# Reading the interface between a minibinder and a BON domain

The surface this binder covers is a helical stretch and its neighbouring loops on a BON domain-containing protein from Rubripirellula. It has acidic side chains at one end, alanines and an isoleucine in the middle, and an arginine and several threonines at the other end. The binder, 64 residues long, lays two helices across it.

Target sequence: MSETNEPSFPADQQAPAEAAPSQAAAAPVTPTSAADNSSSEQLCEKITAALRRNDLPDVQCQIEEKGPRLVGHVKTDAERAIAFAIARTTAGTTTLTNGIDVRKQDG

Starting binder: SNDDIIKELKKILKVFPKIIDRFNEKIKNASKDEAKELRKNLDETVEILEEYMFKLLKKIKKKK

Here is the predicted structure of the unmutated complex.
């Protein structure tokens, strides 16, 4: 009756299929976690590219629960407005949060 | 300086038609509900840019 003494536990199986750490960056295919997740990543990439083309590389896009959010900094309120406008144009109907910080230079 | 302010105004004026053209292209290919939301977003975006242009114009000093 003492045969249950072999609990060398199979290590929980979490390890066998977890080769993901080496390939996580190469998979643009997200799990079916929701279309908004996949859409948000695509929008952020497009927004970031558009911002860089318009000389606003200090503004980036983050994916948040509410949807994509612009973060980073610009030199003037006008650049903040331009960055948001570019992002809205790229995003279309998707809700976008403007979190860009304006770091005034001299004035 | 006025030169910096004018430079910012020129950036807004340069991007303005790009934004309008891009929204119009999306509206042209959008469903009825999407087009309505896109028009709303266009109006808001234009209003934001116009407001900043106005602020820049107020900053221009009559100097020189």

Every structure and binding outcome here is a prediction from a modelled interface, not a measurement. Substitutions are always in the binder, and each mutant is built on and compared with the current lead, initially the starting design.

## 1. I19R, K26Y and E37D

Binder Ile19 rests on target Ala85, Lys26 hydrogen-bonds to the backbone of target Thr90, and Glu37 touches target Thr93. Would I19R, K26Y and E37D change predicted binding?

Prediction: Yes, it weakens.

The model finds no reliable placement for this mutant. A long, charged arginine may suit the nonpolar spot at Ala85 poorly, though any of the substitutions could be responsible.

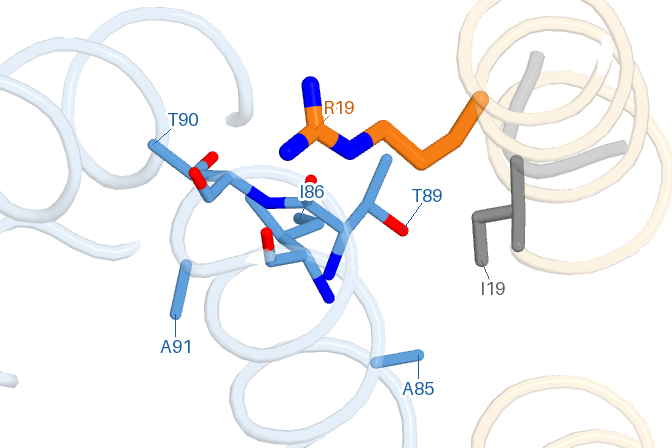
I19R overlaid on the lead's pose near target Ala85 and Thr89, with the old side chain gray, the new one orange and target residues blue. Throughout, dashed lines are the polar contacts of just the one model drawn; a bond that most other predictions lack is treated as absent in the text.

## 2. V15Q, E34Y and L56H

Binder Val15 sits against target Ile82, while Glu34 and Leu56 only graze target Thr93 and Ala78, respectively. What happens if we go with V15Q, E34Y and L56H?

Prediction: Modelled binding gets weaker.

No dependable complex emerges. Polar glutamine may be a poor partner for Ile82, but its effect cannot be separated from the others.

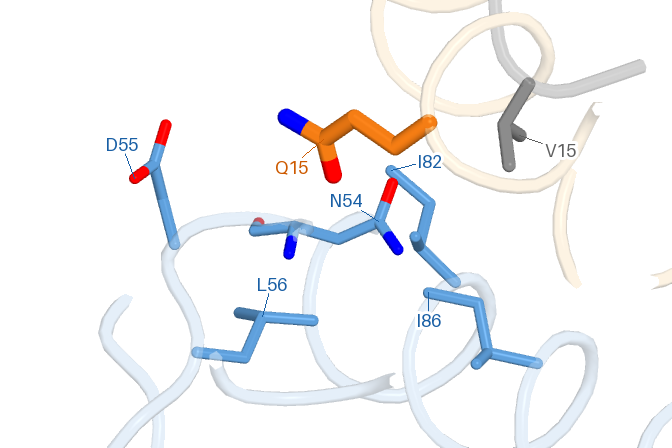
V15Q overlaid on the lead's pose near target Ile82 and Ile86.

## 3. E34K

Binder Glu34, in the second helix, just brushes target Thr93. Would reversing its charge with E34K make the predicted binding worse or better?

Prediction: Worse.

This substitution alone leaves the binder's position uncertain, which so faint a contact does not explain. It also raises the possibility that losing Glu34 hurt the previous mutant.

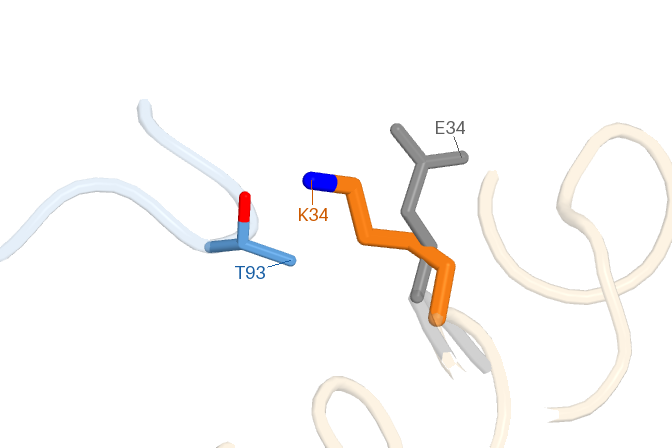
E34K overlaid on the lead's pose beside target Thr93.

## 4. E8D and E44Y

Binder Glu8 lies against target Thr76 and Ala78, and Glu44 forms a salt bridge with target Arg88. Is the E8D, E44Y mutant expected to bind more tightly than the current lead?

Prediction: No, binding is essentially unchanged.

Asp8 keeps its neighbours and adds a hydrogen bond to Thr76, but sits near the like charge of target Glu79. Tyr44 lies against Arg88 without a salt bridge. Gains and losses may cancel, and the starting design remains the lead.

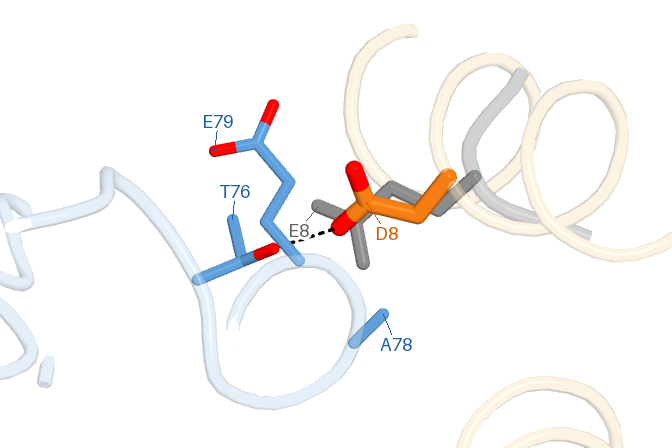
E8D beside target Thr76, Ala78 and Glu79.

## 5. V15K and E44I

Binder Val15 makes a hydrophobic contact with target Ile82, and Glu44 pairs with target Arg88. How would you characterise the effect of V15K and E44I?

Prediction: Unfavourable; computed binding suffers.

The model cannot settle on a bound arrangement. Lysine brings charge to a nonpolar contact, and isoleucine cannot form a salt bridge. Both polar replacements for Val15 have fared poorly, though neither came alone.

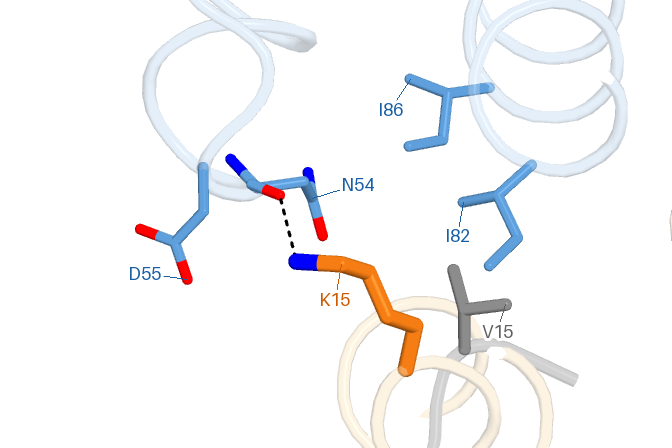
V15K near target Asp55, Ile82 and Ile86.

## 6. E8Q and E37R

Binder Glu8 touches target Thr76 and Ala78, while Glu37 meets target Thr93. Is it fair to say that the E8Q, E37R mutant outperforms the current lead?

Prediction: Yes, it does in the model, and it becomes the lead.

Gln8 and Arg37 keep the same partners, so contacts alone do not explain the gain. Removing a negative charge near target Asp77 and Glu79 may help, although Arg37 could equally contribute.

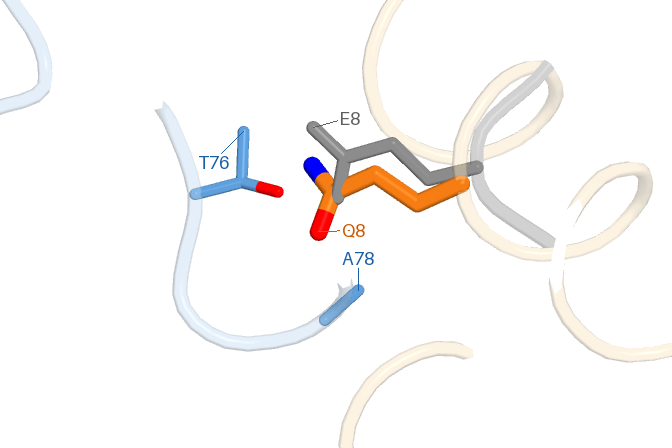
E8Q beside target Thr76 and Ala78.

## 7. R22I

Binder Arg22 leans on target Thr89, close to target Arg53. Would R22I leave the binder holding the target any differently?

Prediction: Yes, it is expected to bind more strongly, and R22I is carried forward.

Ile22 keeps the Thr89 contact without placing a positive charge beside Arg53. Relief of that repulsion is the likely reason, and a branched hydrocarbon also suits threonine's methyl group.

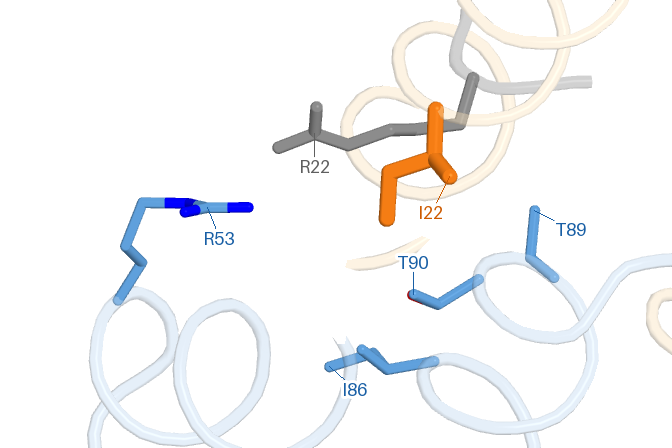
R22I near target Arg53 and Thr89.

## 8. I19T and K26Q

Binder Ile19 now spans target Ala85 and Thr89, while Lys26 touches target Thr90 and hydrogen-bonds to its backbone. What do I19T and K26Q do to binding?

Prediction: The modelled interaction weakens.

Thr19 reaches only Thr89, and Gln26 bonds to the backbone of Thr89 instead of Thr90. Despite some gains elsewhere, binder Ile12, Val15 and Leu49 lose contact with target Ala78, Ile82 and Ala81, respectively. The shorter side chains may unsettle the central packing.

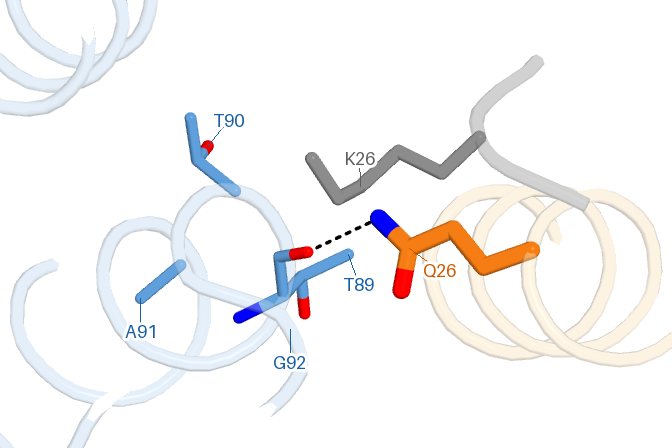
K26Q beside target Thr89, Thr90 and Gly92.

## 9. K11R, F23Y and Y52E

Binder Lys11 forms a salt bridge with target Glu79, and Phe23 skims target Thr89. Binder Tyr52 covers target Asp77, Ala78 and Ala81, hydrogen-bonding to the Ala78 backbone. Would K11R, F23Y and Y52E make this a worse binder or a better one?

Prediction: Far better in the model, giving a new lead.

Arg11 keeps the salt bridge, touches target Ile82 and hydrogen-bonds to the backbone of target Asn54 and Asp55. Tyr23 settles on Thr89 and bonds to the backbone of target Arg88. Glu52 preserves the tyrosine's contacts, despite Asp77's like charge. Elsewhere, binder Glu34 gains a hydrogen bond to target Thr93, while Val15 loses its contacts.

The guanidinium and hydroxyl groups plausibly help by reaching backbone atoms their predecessors could not, but no substitution can be credited alone.

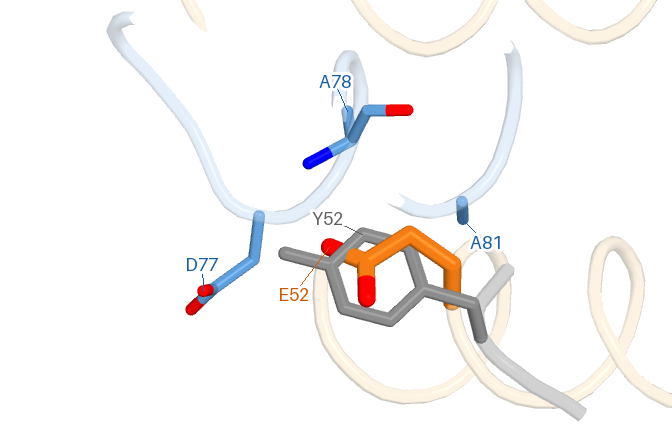
Y52E beside target Asp77, Ala78 and Ala81.

## 10. R37T and I48T

Binder Arg37 now only brushes target Thr93, and Ile48 nestles against target Ala81 and Phe84. Does the R37T, I48T mutant bind more tightly than the current lead?

Prediction: No, its computed binding is weaker.

Thr37 rests on Thr93, but Thr48 loses Phe84 and scarcely reaches Ala81. Binder Glu34 also loses its bond to Thr93. A smaller, polar residue at 48 probably covers the hydrophobic patch less well.

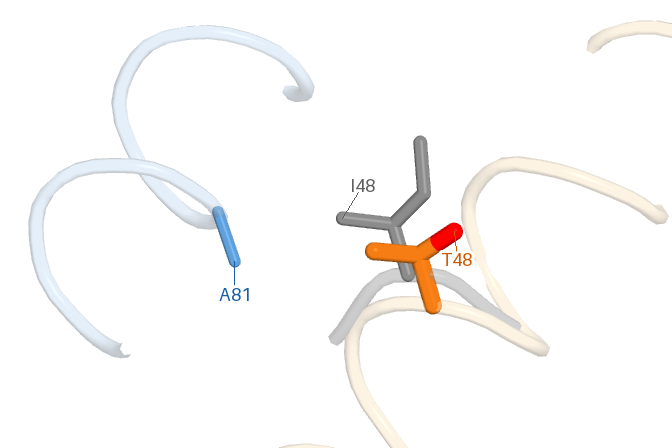
I48T near target Ala81, with the old binder overlaid on the new pose.

## 11. E50I and K64Q

Neither binder Glu50, in the second helix, nor the terminal Lys64 makes lasting contact with the target. How would you describe the effect of E50I and K64Q?

Prediction: Favourable; modelled binding improves, and both are kept.

Neither new residue holds on to the target either, so the contacts offer no explanation. An indirect effect on the binder's fold is possible.

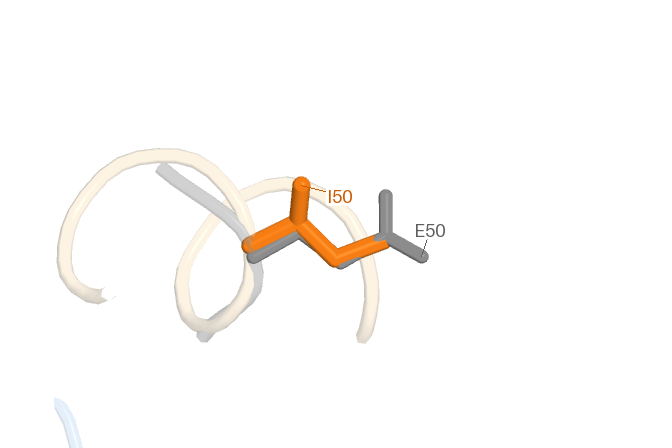
E50I, with no target residue close enough to be drawn.

## 12. I12T, P17G and K18Q

Binder Ile12 presses on target Ile82, Lys18 hydrogen-bonds to target Asn54, and Pro17 has no stable partner on the target. Does the I12T, P17G, K18Q mutant outperform the current lead?

Prediction: No, it is expected to underperform.

Thr12 only grazes target Ala78 and Ile82, Gln18 makes only fleeting contacts, and Gly17 stays clear. Binder Lys26 loses its hold on target Thr90 and Gly92. Thinner packing or a more flexible first helix could be responsible.

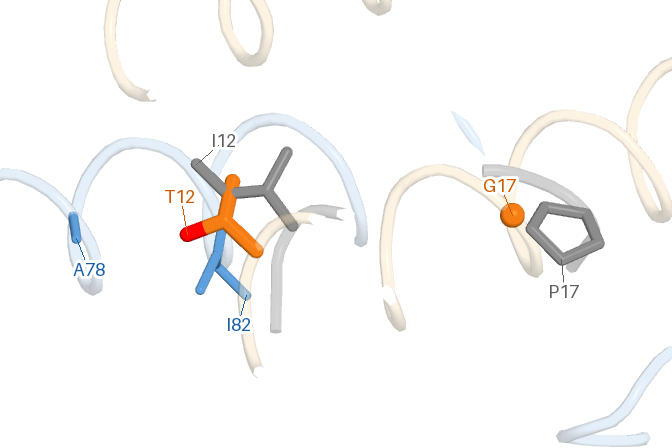
I12T and P17G, with target Ala78 and Ile82.

## 13. P17G and E44D

Binder Pro17 stands apart from the interface, while Glu44 pairs with target Arg88. Would P17G and E44D alter predicted binding?

Prediction: Yes, the mutant binds more weakly.

Asp44 keeps the salt bridge and Gly17 gains no partner, yet binder Lys26 again leaves target Gly92. P17G is common to this mutant and the previous one, suggesting that flexible glycine loosens the helix, though it is never tested alone.

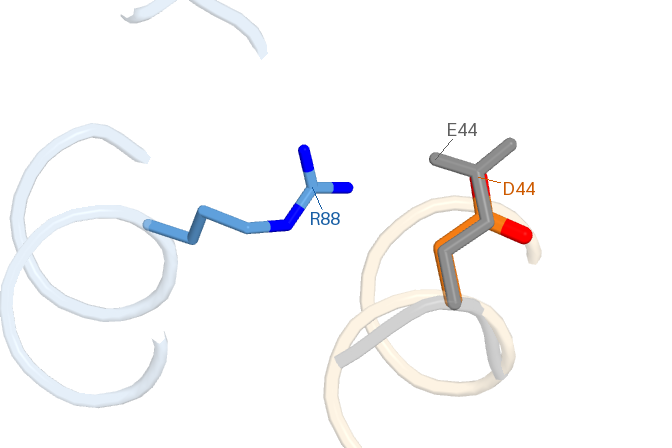
E44D beside target Arg88.

## 14. I12T and I19V

Binder Ile12 contacts target Ile82, and Ile19 lies over target Ala85 and Thr89. What follows if we choose I12T and I19V?

Prediction: Very little; computed binding is roughly unchanged, and the lead stands.

Both smaller residues make only light contact, and binder Leu49 loses target Ala81. Binder Glu52 also no longer sits close to target Asp77, which might compensate. Some trimming here appears tolerable, so I12T is unlikely to explain mutant 12 by itself.

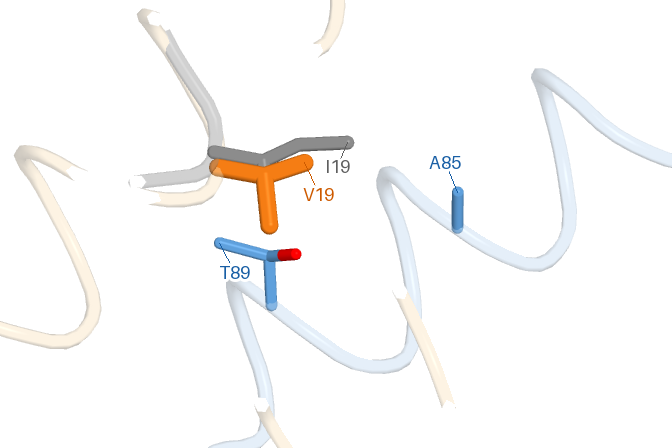
I19V beside target Ala85 and Thr89.

## 15. L13M, K18Q and E51M

Binder Lys18 hydrogen-bonds to target Asn54, while Leu13 and Glu51 have no regular target contact. Would L13M, K18Q and E51M make binding worse or better?

Prediction: Neither, in the model, so none is kept.

Gln18 retains the Asn54 bond, and both methionines stay off the interface. Position 18 apparently manages without a charge, which adds to the suspicion on P17G in mutant 12.

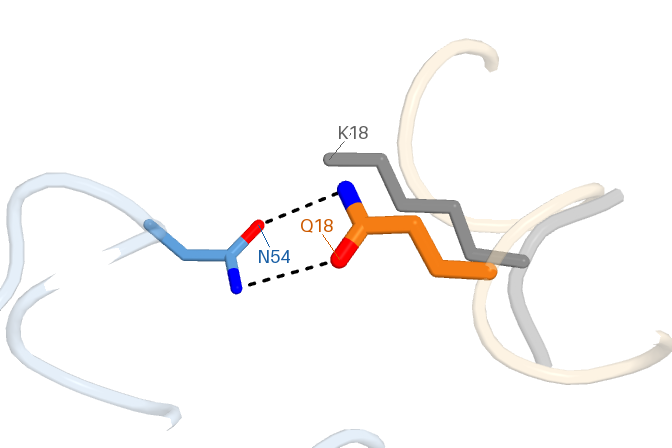
K18Q beside target Asn54.

## 16. K63A

Binder Lys63 sits in the tail, without a steady target partner. Does the K63A mutant bind more tightly than the current lead?

Prediction: No, modelled binding is about the same, and Lys63 stays.

Ala63 makes no lasting contact either, so this side chain probably contributes little.

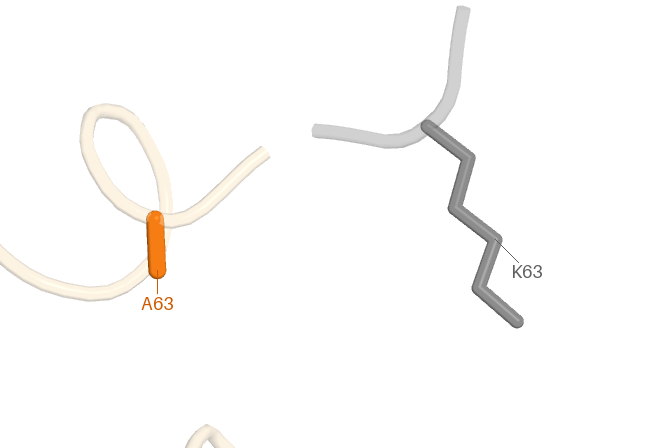
K63A, with the old binder overlaid on the new pose and no target residue close enough to be drawn.

## 17. E52W

Binder Glu52 lies against target Ala78, Ala81 and the like-charged Asp77, and hydrogen-bonds to the Ala78 backbone. How would you characterise the effect of E52W?

Prediction: Strongly unfavourable; computed binding falls a long way.

Trp52 touches the same residues and removes the like-charge pairing, but loses the backbone bond that both tyrosine and glutamate make. Binder Tyr23 loses its bond to target Arg88, while Ile19 and Ile48 lose target Ala85 and Ala81, respectively. The bulky indole may shift the binder across the whole site.

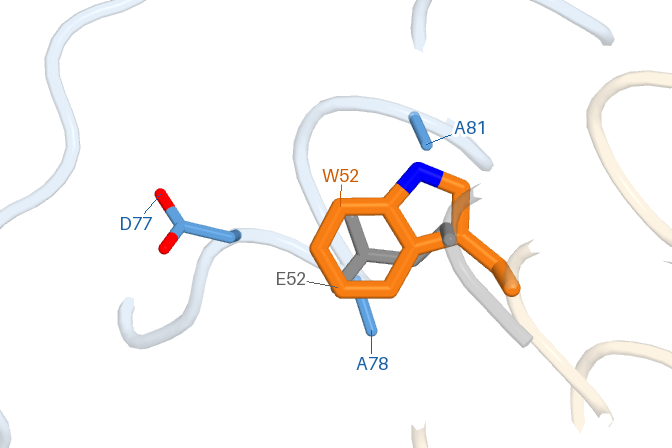
E52W beside target Asp77, Ala78 and Ala81.

## What this target wants

The best design overall is mutant 11, predicted to bind far better than the start, with a confidently modelled interface. It carries E8Q, K11R, R22I, F23Y, E37R, E50I, Y52E and K64Q.

Final binder: SNDDIIKQLKRILKVFPKIIDIYNEKIKNASKDEAKRLRKNLDETVEILIEEMFKLLKKIKKKQ

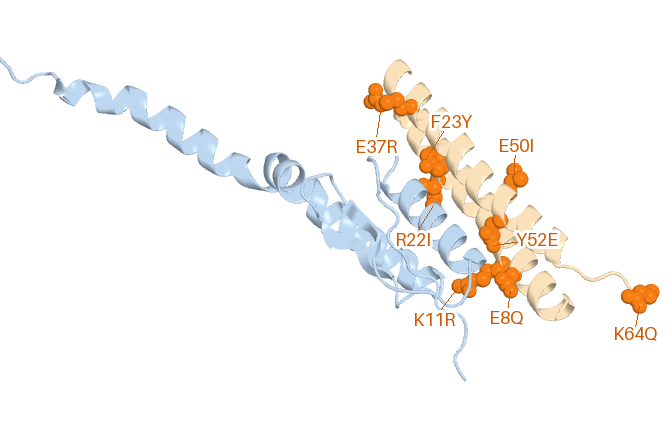
The whole final complex, with the target pale blue, the binder pale orange and side chains that differ from the start as orange spheres.

The predictions favour a hydrophobic centre, with binder Ile12, Ile19, Ile48 and Leu49 covering target Ala81, Ile82, Phe84 and Ala85. Modest trimming at 12 and 19 is tolerated. Binder position 22 favours a nonpolar side chain against target Thr89, sparing target Arg53 a positive neighbour.

Around that centre, they favour polar groups that reach the target's backbone: binder Arg11 to Asn54 and Asp55, Tyr23 to Arg88, Lys26 to Thr90, Asn41 to Gly92 and Glu52 to Ala78. Binder Arg11 and Glu44 also pair with target Glu79 and Arg88, though the latter bridge appears replaceable. Neutral Gln8 seems to suit the target's acidic end.

The clearest things to avoid, according to the predictions, are tryptophan at binder position 52 and lysine at 34. Glycine at 17, polar residues at 15, 19 or 48, and replacements for Lys26 also warrant caution, although each was tried only alongside other substitutions.